# Shaping a nanobody against a beta/gamma crystallin family protein

The target, a beta/gamma crystallin family protein from an unclassified Symploca, or possibly one domain of it: MSSIDSKLQELHTIPGVEDLSQENAATCSGGAITLYGLRNHRGANISFQGGAISNLNNLNFGDRASSIEITGNKPWRLWARPNFGGLSKIFLPGKYNLGIILNNNVESIARID

The starting binder, a nanobody (VHH) of 122 residues: QVQLQESGGGLVQAGGSLRLSCAASGTILSINDVGWYRQAPGKERELVASILSSGDTDYADSVKGRFTISRDNAKNTVYLQMNSLKPEDTAVYYCAVDLNPYGISDDDLDYWGQGTQVTVSS

Modelled complex:
Amino acid sequence: MSSIDSKLQELHTIPGVEDLSQENAATCSGGAITLYGLRNHRGANISFQGGAISNLNNLNFGDRASSIEITGNKPWRLWARPNFGGLSKIFLPGKYNLGIILNNNVESIARID
Amino acid sequence: QVQLQESGGGLVQAGGSLRLSCAASGTILSINDVGWYRQAPGKERELVASILSSGDTDYADSVKGRFTISRDNAKNTVYLQMNSLKPEDTAVYYCAVDLNPYGISDDDLDYWGQGTQVTVSS
């Protein structure tokens, strides 16, 4: 009886469980991508919290991305043509300078859920 | 080591045709996305045609209907058939392969050939 009650009380009173749940709720909103116009995460930029952008030219950022940052825990796919066409690459969360295929050549993007 | 070698460039009159080849060693082109790029003097490289591992193809508007990308898996070679050539097609043509489907921050994972010159006289 007392050993089981002690374990139940320790479980109910562990602040890390509640804090972890709160921290997970705050960080589970998905990820964002930021596109930068210069390499090394410099210059003009635009950010998206999720979803898909079928034509970055409509936002005056088509073919401008030279580096990206992806936060959170969801990957993003970037395409060389509008409407999710052409060559593409999938990026896990992190910071990247775009390779020769996508540098100054990204026209659509989508988060992969 | 991955190596890409372009060939088939040369001097051709406007309206003519050329076929470029990109032969690969150290990788298998049929399981990777491959692009043909060109660079004219004083301009940045531009993507001209692509062939995905799925076999899907895509073209720049400036060459659509005139250029055809294809591959021969037995020869580990990708081709660019260029028809109805115009003087504005004059450039060095490069093939490139992306060996990593996930993005990497450095250029070591994208491989390029050394290029082949195409010159179209008017």

The target site comprises strand residues K89, I90, F91, K95, Y96 and N97, and loop residues R39, R81, G86, L87, L92 and L98 to I101. It mixes positive charges with hydrophobic side chains. Numbering runs sequentially along each chain and follows no antibody scheme.

The structures and the effect of each sequence change are computed predictions, not measurements. Each mutant is built on the running best and compared with it. At first this is the starting binder, which has no reliable placement on the target.

## 1. D98S and P101I

Binder D98 and P101 lie in CDR3, the third binding loop, and have no assignable contacts. Introduced into the binder, D98S and P101I give a predicted affinity that is roughly conserved. Removing a charge and a rigid proline leaves the placement uncertain, and the starting binder stays the running best.

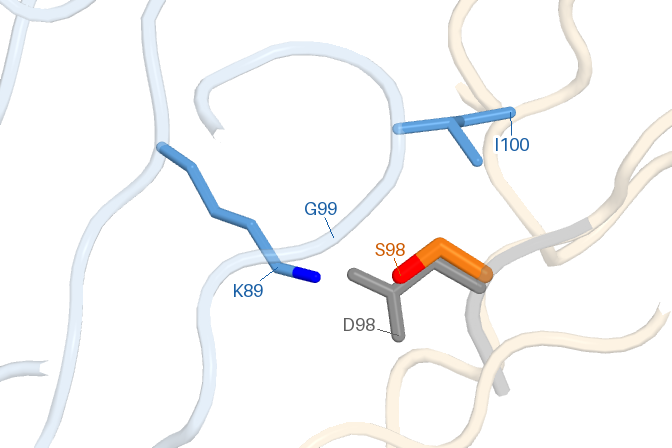
D98S near target K89, G99 and I100, with the old binder laid onto the new pose, the old side chain gray, the new one orange and target residues blue. In every panel, a dashed line is a polar contact in that particular model; a bond that most other predictions lack is treated as absent in the text.

## 2. G103V and S105N

Binder G103 and S105, also in CDR3, likewise have no assignable contacts. With G103V and S105N in place, predicted binding rises, and this mutant becomes the running best.

A defined pose appears. Binder V103 rests against target K89, F91 and Y96, while its backbone hydrogen-bonds to the backbones of target I90 and L92 and to the Y96 side chain. Binder N105 makes no lasting contact. Valine favors an extended backbone and may help the loop lie along the target strand, although neither substitution is tested alone here.

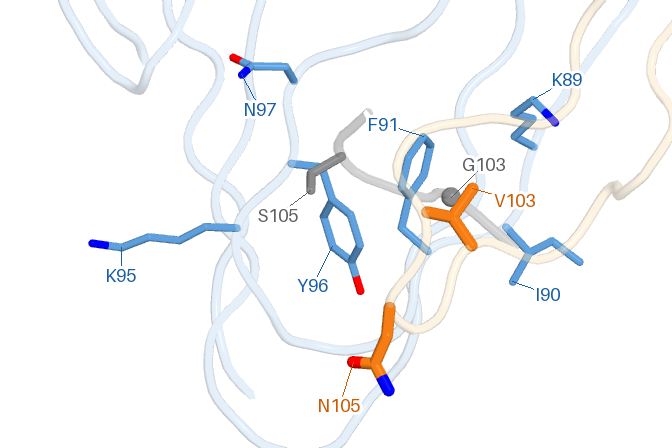
G103V and S105N beside target K89, I90, F91 and Y96.

## 3. Y102R and D108N

In CDR3, binder Y102 lies against target I90, and binder D108 grazes target G99. Y102R and D108N are predicted to render the binder far less potent at binding the target, and both are dropped. The pose becomes uncertain. Charged arginine is plausibly a poor replacement for an aromatic ring on isoleucine, though the lost acid may also matter.

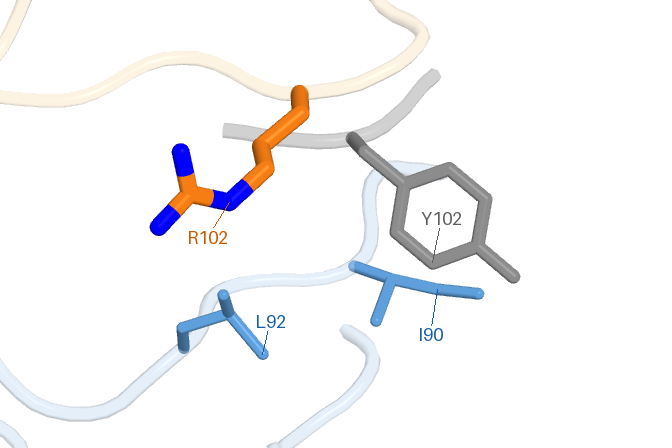
Y102R laid onto the earlier pose, near target I90 and L92.

## 4. N100D and V103G

The backbone of binder N100 hydrogen-bonds to target K89, and binder V103 sits against target K89, F91 and Y96. Adding N100D and V103G should make binding weaker, so the running best stands. No dependable pose remains. Glycine gives up the valine's packing and may loosen CDR3, but its effect cannot be separated from that of the new charge.

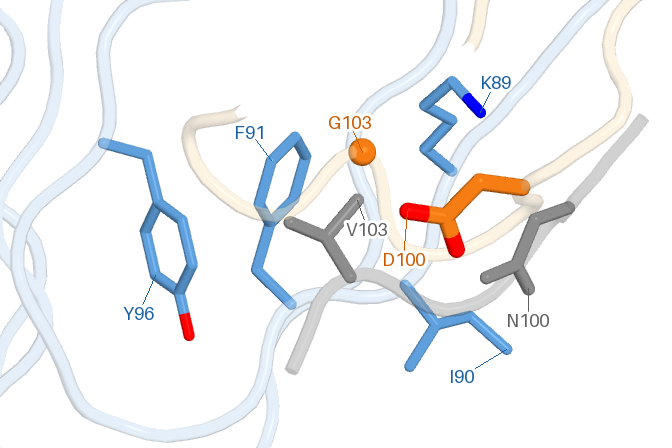
V103G and N100D on the earlier pose, with target K89, I90, F91 and Y96.

## 5. D33N, Y59L and V103L

Binder D33 in CDR1 brushes target L87, the backbone of binder Y59 in CDR2 bonds to target R81, and binder V103 lies along the target strand. Carrying D33N, Y59L and V103L, the binder is greatly impaired in predicted binding and is set aside. It has no settled placement. Leucine may fit less well than the shorter valine, but all three loops change at once.

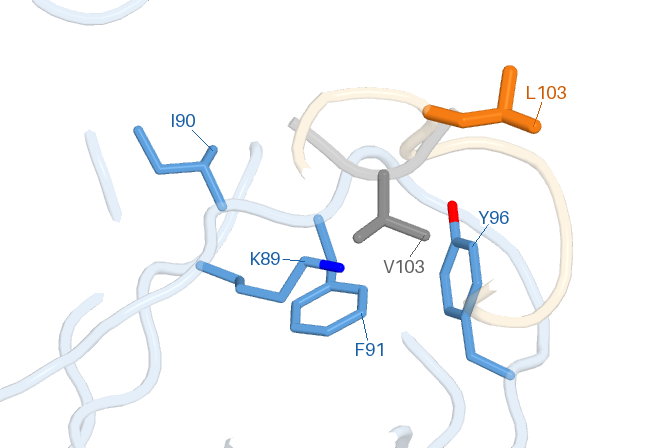
V103L with target K89, I90, F91 and Y96.

## 6. S50H and D108S

Binder S50 in CDR2 sits against target L87, and binder D108 only skims target G99. S50H with D108S is expected to weaken the complex severely, and neither is kept. The mutant cannot be placed reliably. One possibility is that a histidine ring crowds the leucine where a small serine fits.

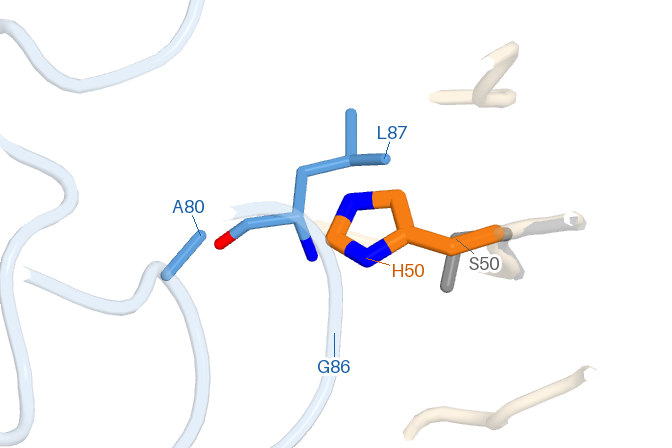
S50H on the earlier pose, near target A80, G86 and L87.

## 7. D58Y, P101G and D110N

Binder D58 in CDR2 forms a salt bridge with target R81 and contacts target G85 and G86. In CDR3, P101 pairs its backbone with target I90, while binder D110 bridges to target K89 and leans on target I100 and I101. Together, D58Y, P101G and D110N give a predicted affinity that is badly compromised, and they are discarded.

The defined pose is lost. Removing two acids that face positive charges is a likely cause, and glycine may add unhelpful flexibility.

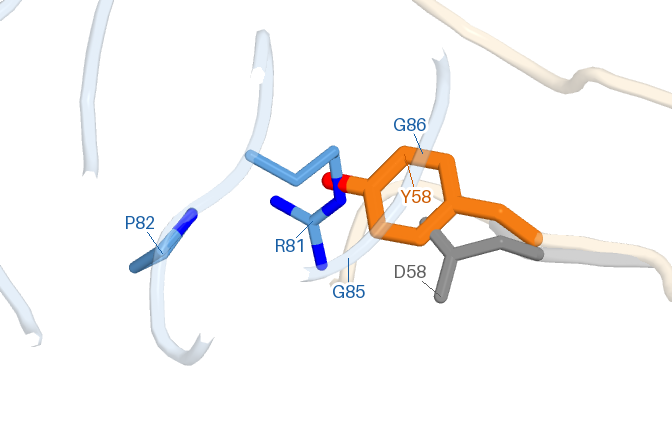
D58Y on the earlier pose, beside target R81, G85 and G86.

## 8. S50K, N100R and D108S

Binder S50 contacts target L87, binder N100 bonds through its backbone to target K89, and binder D108 just reaches target G99. With S50K, N100R and D108S in place, predicted binding falls steeply, so the running best is retained. No clear pose emerges. Adding two positive charges and removing a negative one probably suits this lysine- and arginine-bearing site poorly.

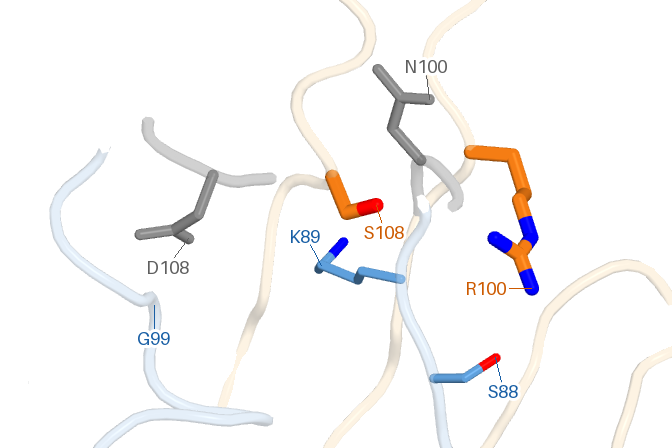
D108S and N100R on the earlier pose, near target S88, K89 and G99.

## 9. S50E, L52F and V103H

In CDR2, S50 meets target L87, and binder L52 lightly touches target G86 and L87. Binder V103 packs with target K89, F91 and Y96. S50E, L52F and V103H are predicted to make the binder much less potent at binding, and none is carried forward. The placement is unresolved. A charge beside leucine may be costly, as may either of the bulky new rings.

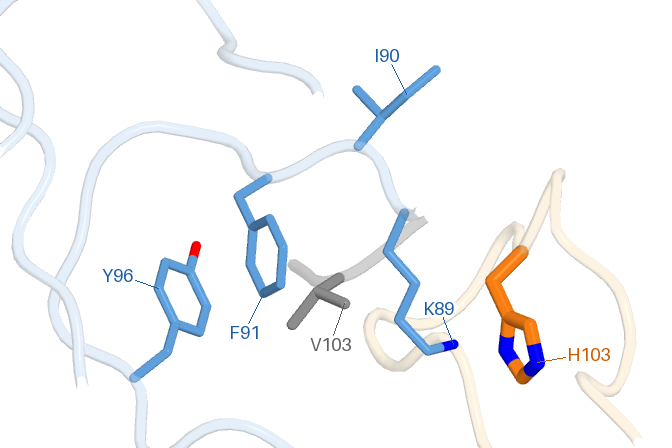
V103H on the earlier pose, with target K89, I90, F91 and Y96.

## 10. D33Y and D110L

Binder D33 grazes target L87, while binder D110 pairs with target K89 and contacts target I100 and I101. Adding D33Y and D110L should make binding weaker, and the pair is dropped. The pose is again uncertain. Leucine could suit the neighboring isoleucines but cannot form the salt bridge, which may account for part of the loss.

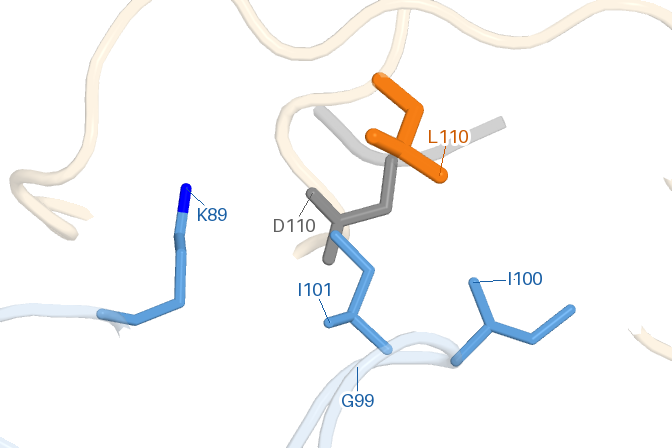
D110L near target K89, G99, I100 and I101.

## 11. Y59K and D108L

Binder Y59 bonds through its backbone to target R81, and binder D108 brushes target G99. Carrying Y59K and D108L, the binder is impaired in predicted binding and does not replace the running best. It lacks a trustworthy pose. The old side-chain contacts explain little, though both substitutions make the binder more positive opposite a basic site.

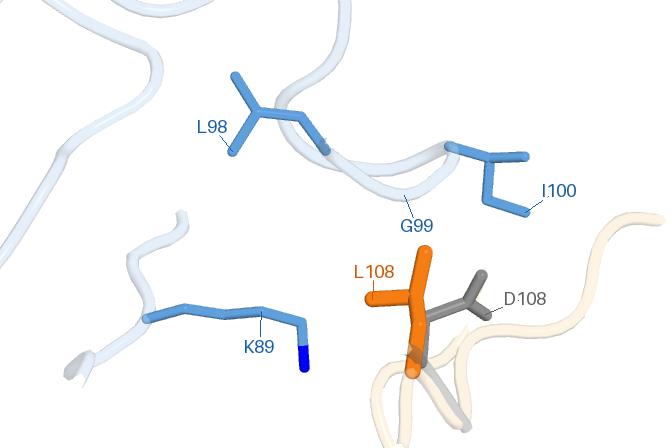
D108L on the earlier pose, near target K89, L98, G99 and I100.

## 12. V103W and D110Y

Binder V103 fits against target K89, F91 and Y96, and binder D110 forms a salt bridge with the same lysine. V103W with D110Y is expected to weaken the complex greatly, so neither is kept. No contacts can be assigned. Two large aromatic groups may be hard to accommodate, and the charge pair is removed as well.

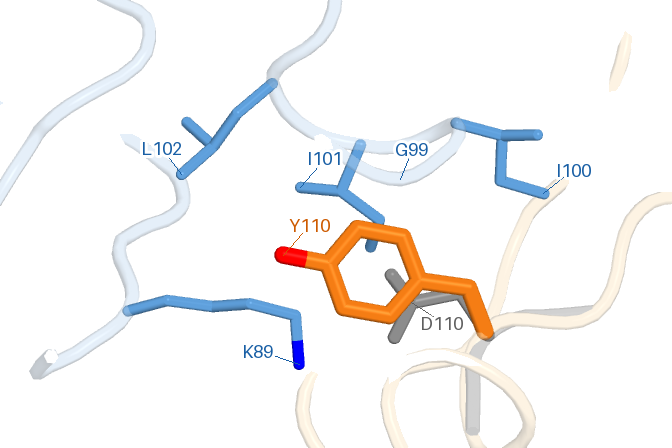
D110Y on the earlier pose, near target K89, I100 and I101.

## 13. N100D and D108E

Binder N100 offers a backbone hydrogen bond to target K89, and binder D108 skims target G99. Introduced together, N100D and D108E give a predicted affinity that is sharply reduced, and both are discarded. The pose is no longer defined. The contacts do not explain so large a loss from such modest changes; N100D also appears in mutant 4, but never alone.

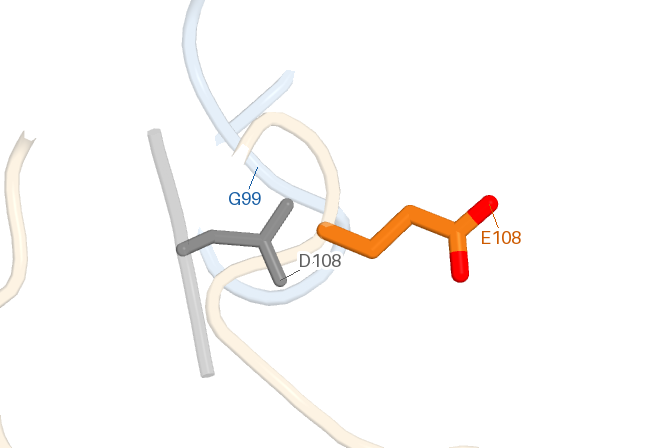
D108E on the earlier pose, beside target G99.

## 14. I104S and L109I

In CDR3, I104 rests on target L92 and bonds through its backbone to target Y96. Binder L109 has no persistent contact. With I104S and L109I in place, predicted binding rises. This mutant becomes the running best, retaining G103V and S105N.

Binder S104 still meets target L92, without the bond to Y96, and binder I109 grazes target K89. Binder framework residue R45 now packs against target I100 and bonds to its backbone, while binder D110 loses contact with that isoleucine. Binder D107 gains a hydrogen bond to the backbone of target N97. The benefit may come from CDR3 settling differently more than from either new side chain's own contacts.

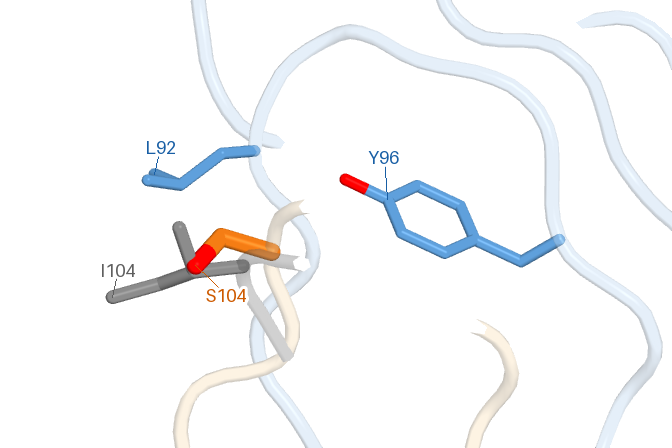
I104S beside target L92 and Y96.

## 15. L52V and D108Q

Binder L52 lightly touches target G86 and L87. Binder D108 is now closely engaged: it packs among target K89, F91, L98 and G99, forms a salt bridge with K89, and hydrogen-bonds to the target backbone at N97 and G99. L52V and D108Q are predicted to render the binder far less potent at binding, and the running best stands.

The mutant has no reliable placement. Neutral glutamine cannot keep the salt bridge, which may matter in this particular pose, but the shorter side chain at binder position 52 could also be responsible.

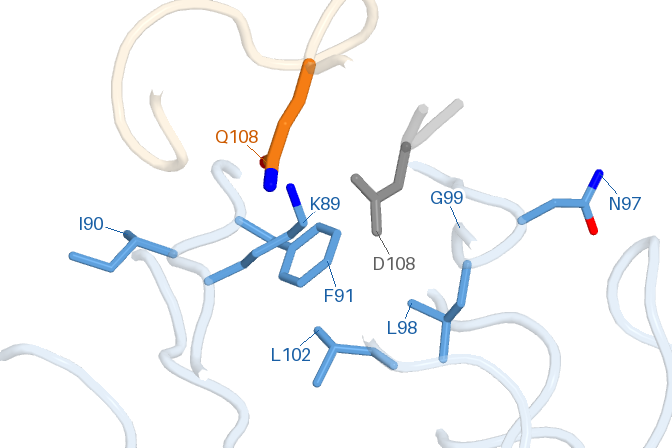
D108Q on the earlier pose, among target K89, F91, N97, L98 and G99.

## 16. G35I, V103G and D108Q

Binder G35 in CDR1 scarcely reaches target L87. Binder V103 packs against target K89, F91 and Y96 and pairs with the target backbone at I90 and L92, while binder D108 holds its salt bridge to target K89. Adding G35I, V103G and D108Q should make binding much tighter, and all three enter the running best.

The pose shifts. Binder I35 packs against target L87 and I101, binder G103 keeps only the backbone bond with target I90, and binder Q108 brushes target I100. Binder Y37 leaves target L87 and I101 for I100, and binder D33 and L52 settle against target L87 and G86, respectively.

Isoleucine plausibly fills hydrophobic space that glycine leaves empty. V103G and D108Q each appear in an earlier mutant with weaker predicted binding, so their effects may depend on their partners and on the pose. No mutant isolates G35I, and the gain belongs to the combination.

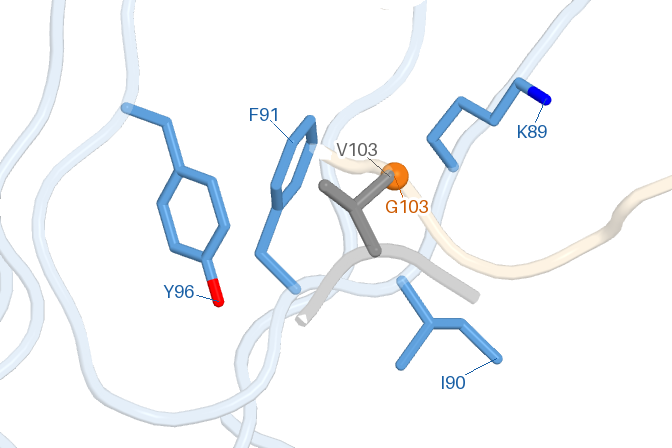
V103G beside target K89, I90, F91 and Y96.

## 17. S50T and G103F

Binder S50 lies against target L87, and binder G103 pairs its backbone with target I90. Carrying S50T and G103F, the binder is strongly impaired in predicted binding, and both are dropped.

Binder T50 still contacts target L87. Binder F103 keeps the backbone bond and packs against target K89, F91, Y96, L98 and G99. However, binder N105 and D106 lose their hydrogen bonds to the backbone of target N97, and D106 loses its salt bridge with target R39. The ring seems to gain local packing by displacing the next stretch of CDR3, although threonine may share in the loss.

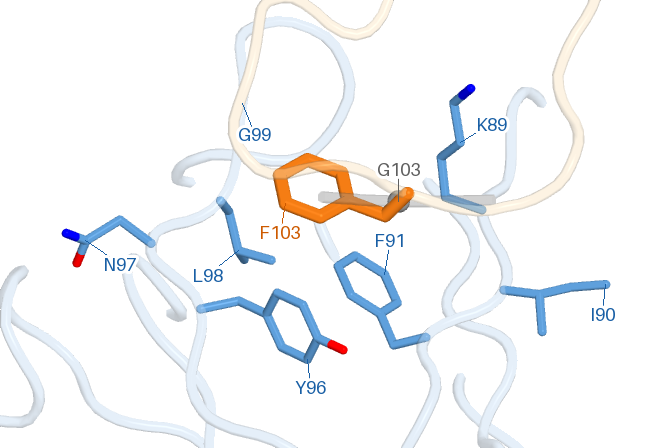
G103F among target K89, F91, Y96, L98 and G99.

## 18. N100I, S104L and D107H

The backbones of binder N100 and D107 bond to target K89 and I100, respectively, and binder S104 skims target F91, Y96 and N97. Together, N100I, S104L and D107H are expected to weaken the complex greatly, and none is kept. The pose becomes indeterminate. Backbone bonds need no particular side chain, but bulkier residues may disturb the loop shape that aligns them.

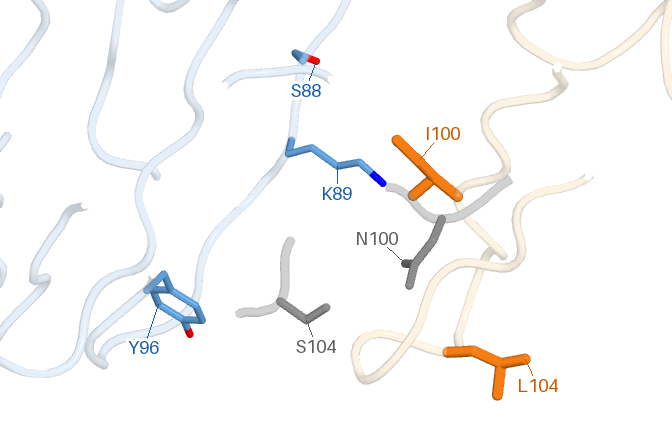
S104L and N100I on the earlier pose, near target S88, K89 and Y96.

## 19. I35R, G103F and D107M

Binder I35 contacts target L87 and I101, while binder G103 and D107 pair with the target backbone at I90 and I100. Introduced into the binder, I35R, G103F and D107M give a predicted affinity that is severely compromised, so the running best is unchanged. No dependable pose is found. Arginine would put a charge on a hydrophobic patch, and phenylalanine may displace CDR3, as suspected in mutant 17.

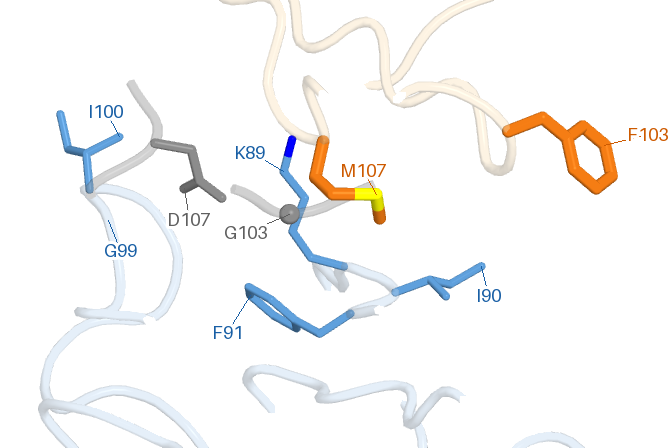
G103F and D107M on the earlier pose, near target K89, I90, F91 and I100.

## What this target wants from a binder

The best design overall is mutant 16, predicted to bind far better than the start and with a confidently modelled interface. It carries G35I, I104S, S105N, D108Q and L109I, with position 103 back at glycine.

Its sequence: QVQLQESGGGLVQAGGSLRLSCAASGTILSINDVIWYRQAPGKERELVASILSSGDTDYADSVKGRFTISRDNAKNTVYLQMNSLKPEDTAVYYCAVDLNPYGSNDDQIDYWGQGTQVTVSS

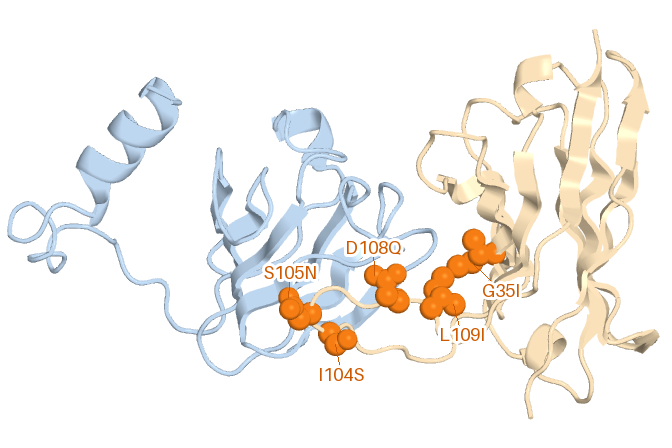
The whole final complex, with the target pale blue, the binder pale orange and the side chains that differ from the start as orange spheres.

The predictions favor a CDR3 that hydrogen-bonds along the target backbone. Binder P101 and G103 pair with target I90, binder N105 and D106 with target N97, and binder D107 with target I100. Small residues at binder positions 103 and 104 appear to suit this final arrangement.

They also favor hydrophobic cover for the target's leucines and isoleucines. Binder I35 meets target L87 and I101, binder Y37, I109 and W112 gather around target I100, and the ring of binder Y102 lies on target I90 and L92. Binder D33, L52 and the small S50 complete the packing around target L87.

Acidic side chains answer the target's positive charges: binder D58 pairs with target R81, binder D98 with target K89, and binder D106 with target R39. Target K89 has an acidic partner in each improved design, although the binder residue supplying it changes. Binder K64 remains near target R81, a possible source of repulsion.

The predictions disfavor added positive charge, loss of a salt bridge with no replacement, and large side chains at binder positions 50 and 103. Because every mutant combines substitutions, these are tendencies, and each needs checking again whenever the pose shifts.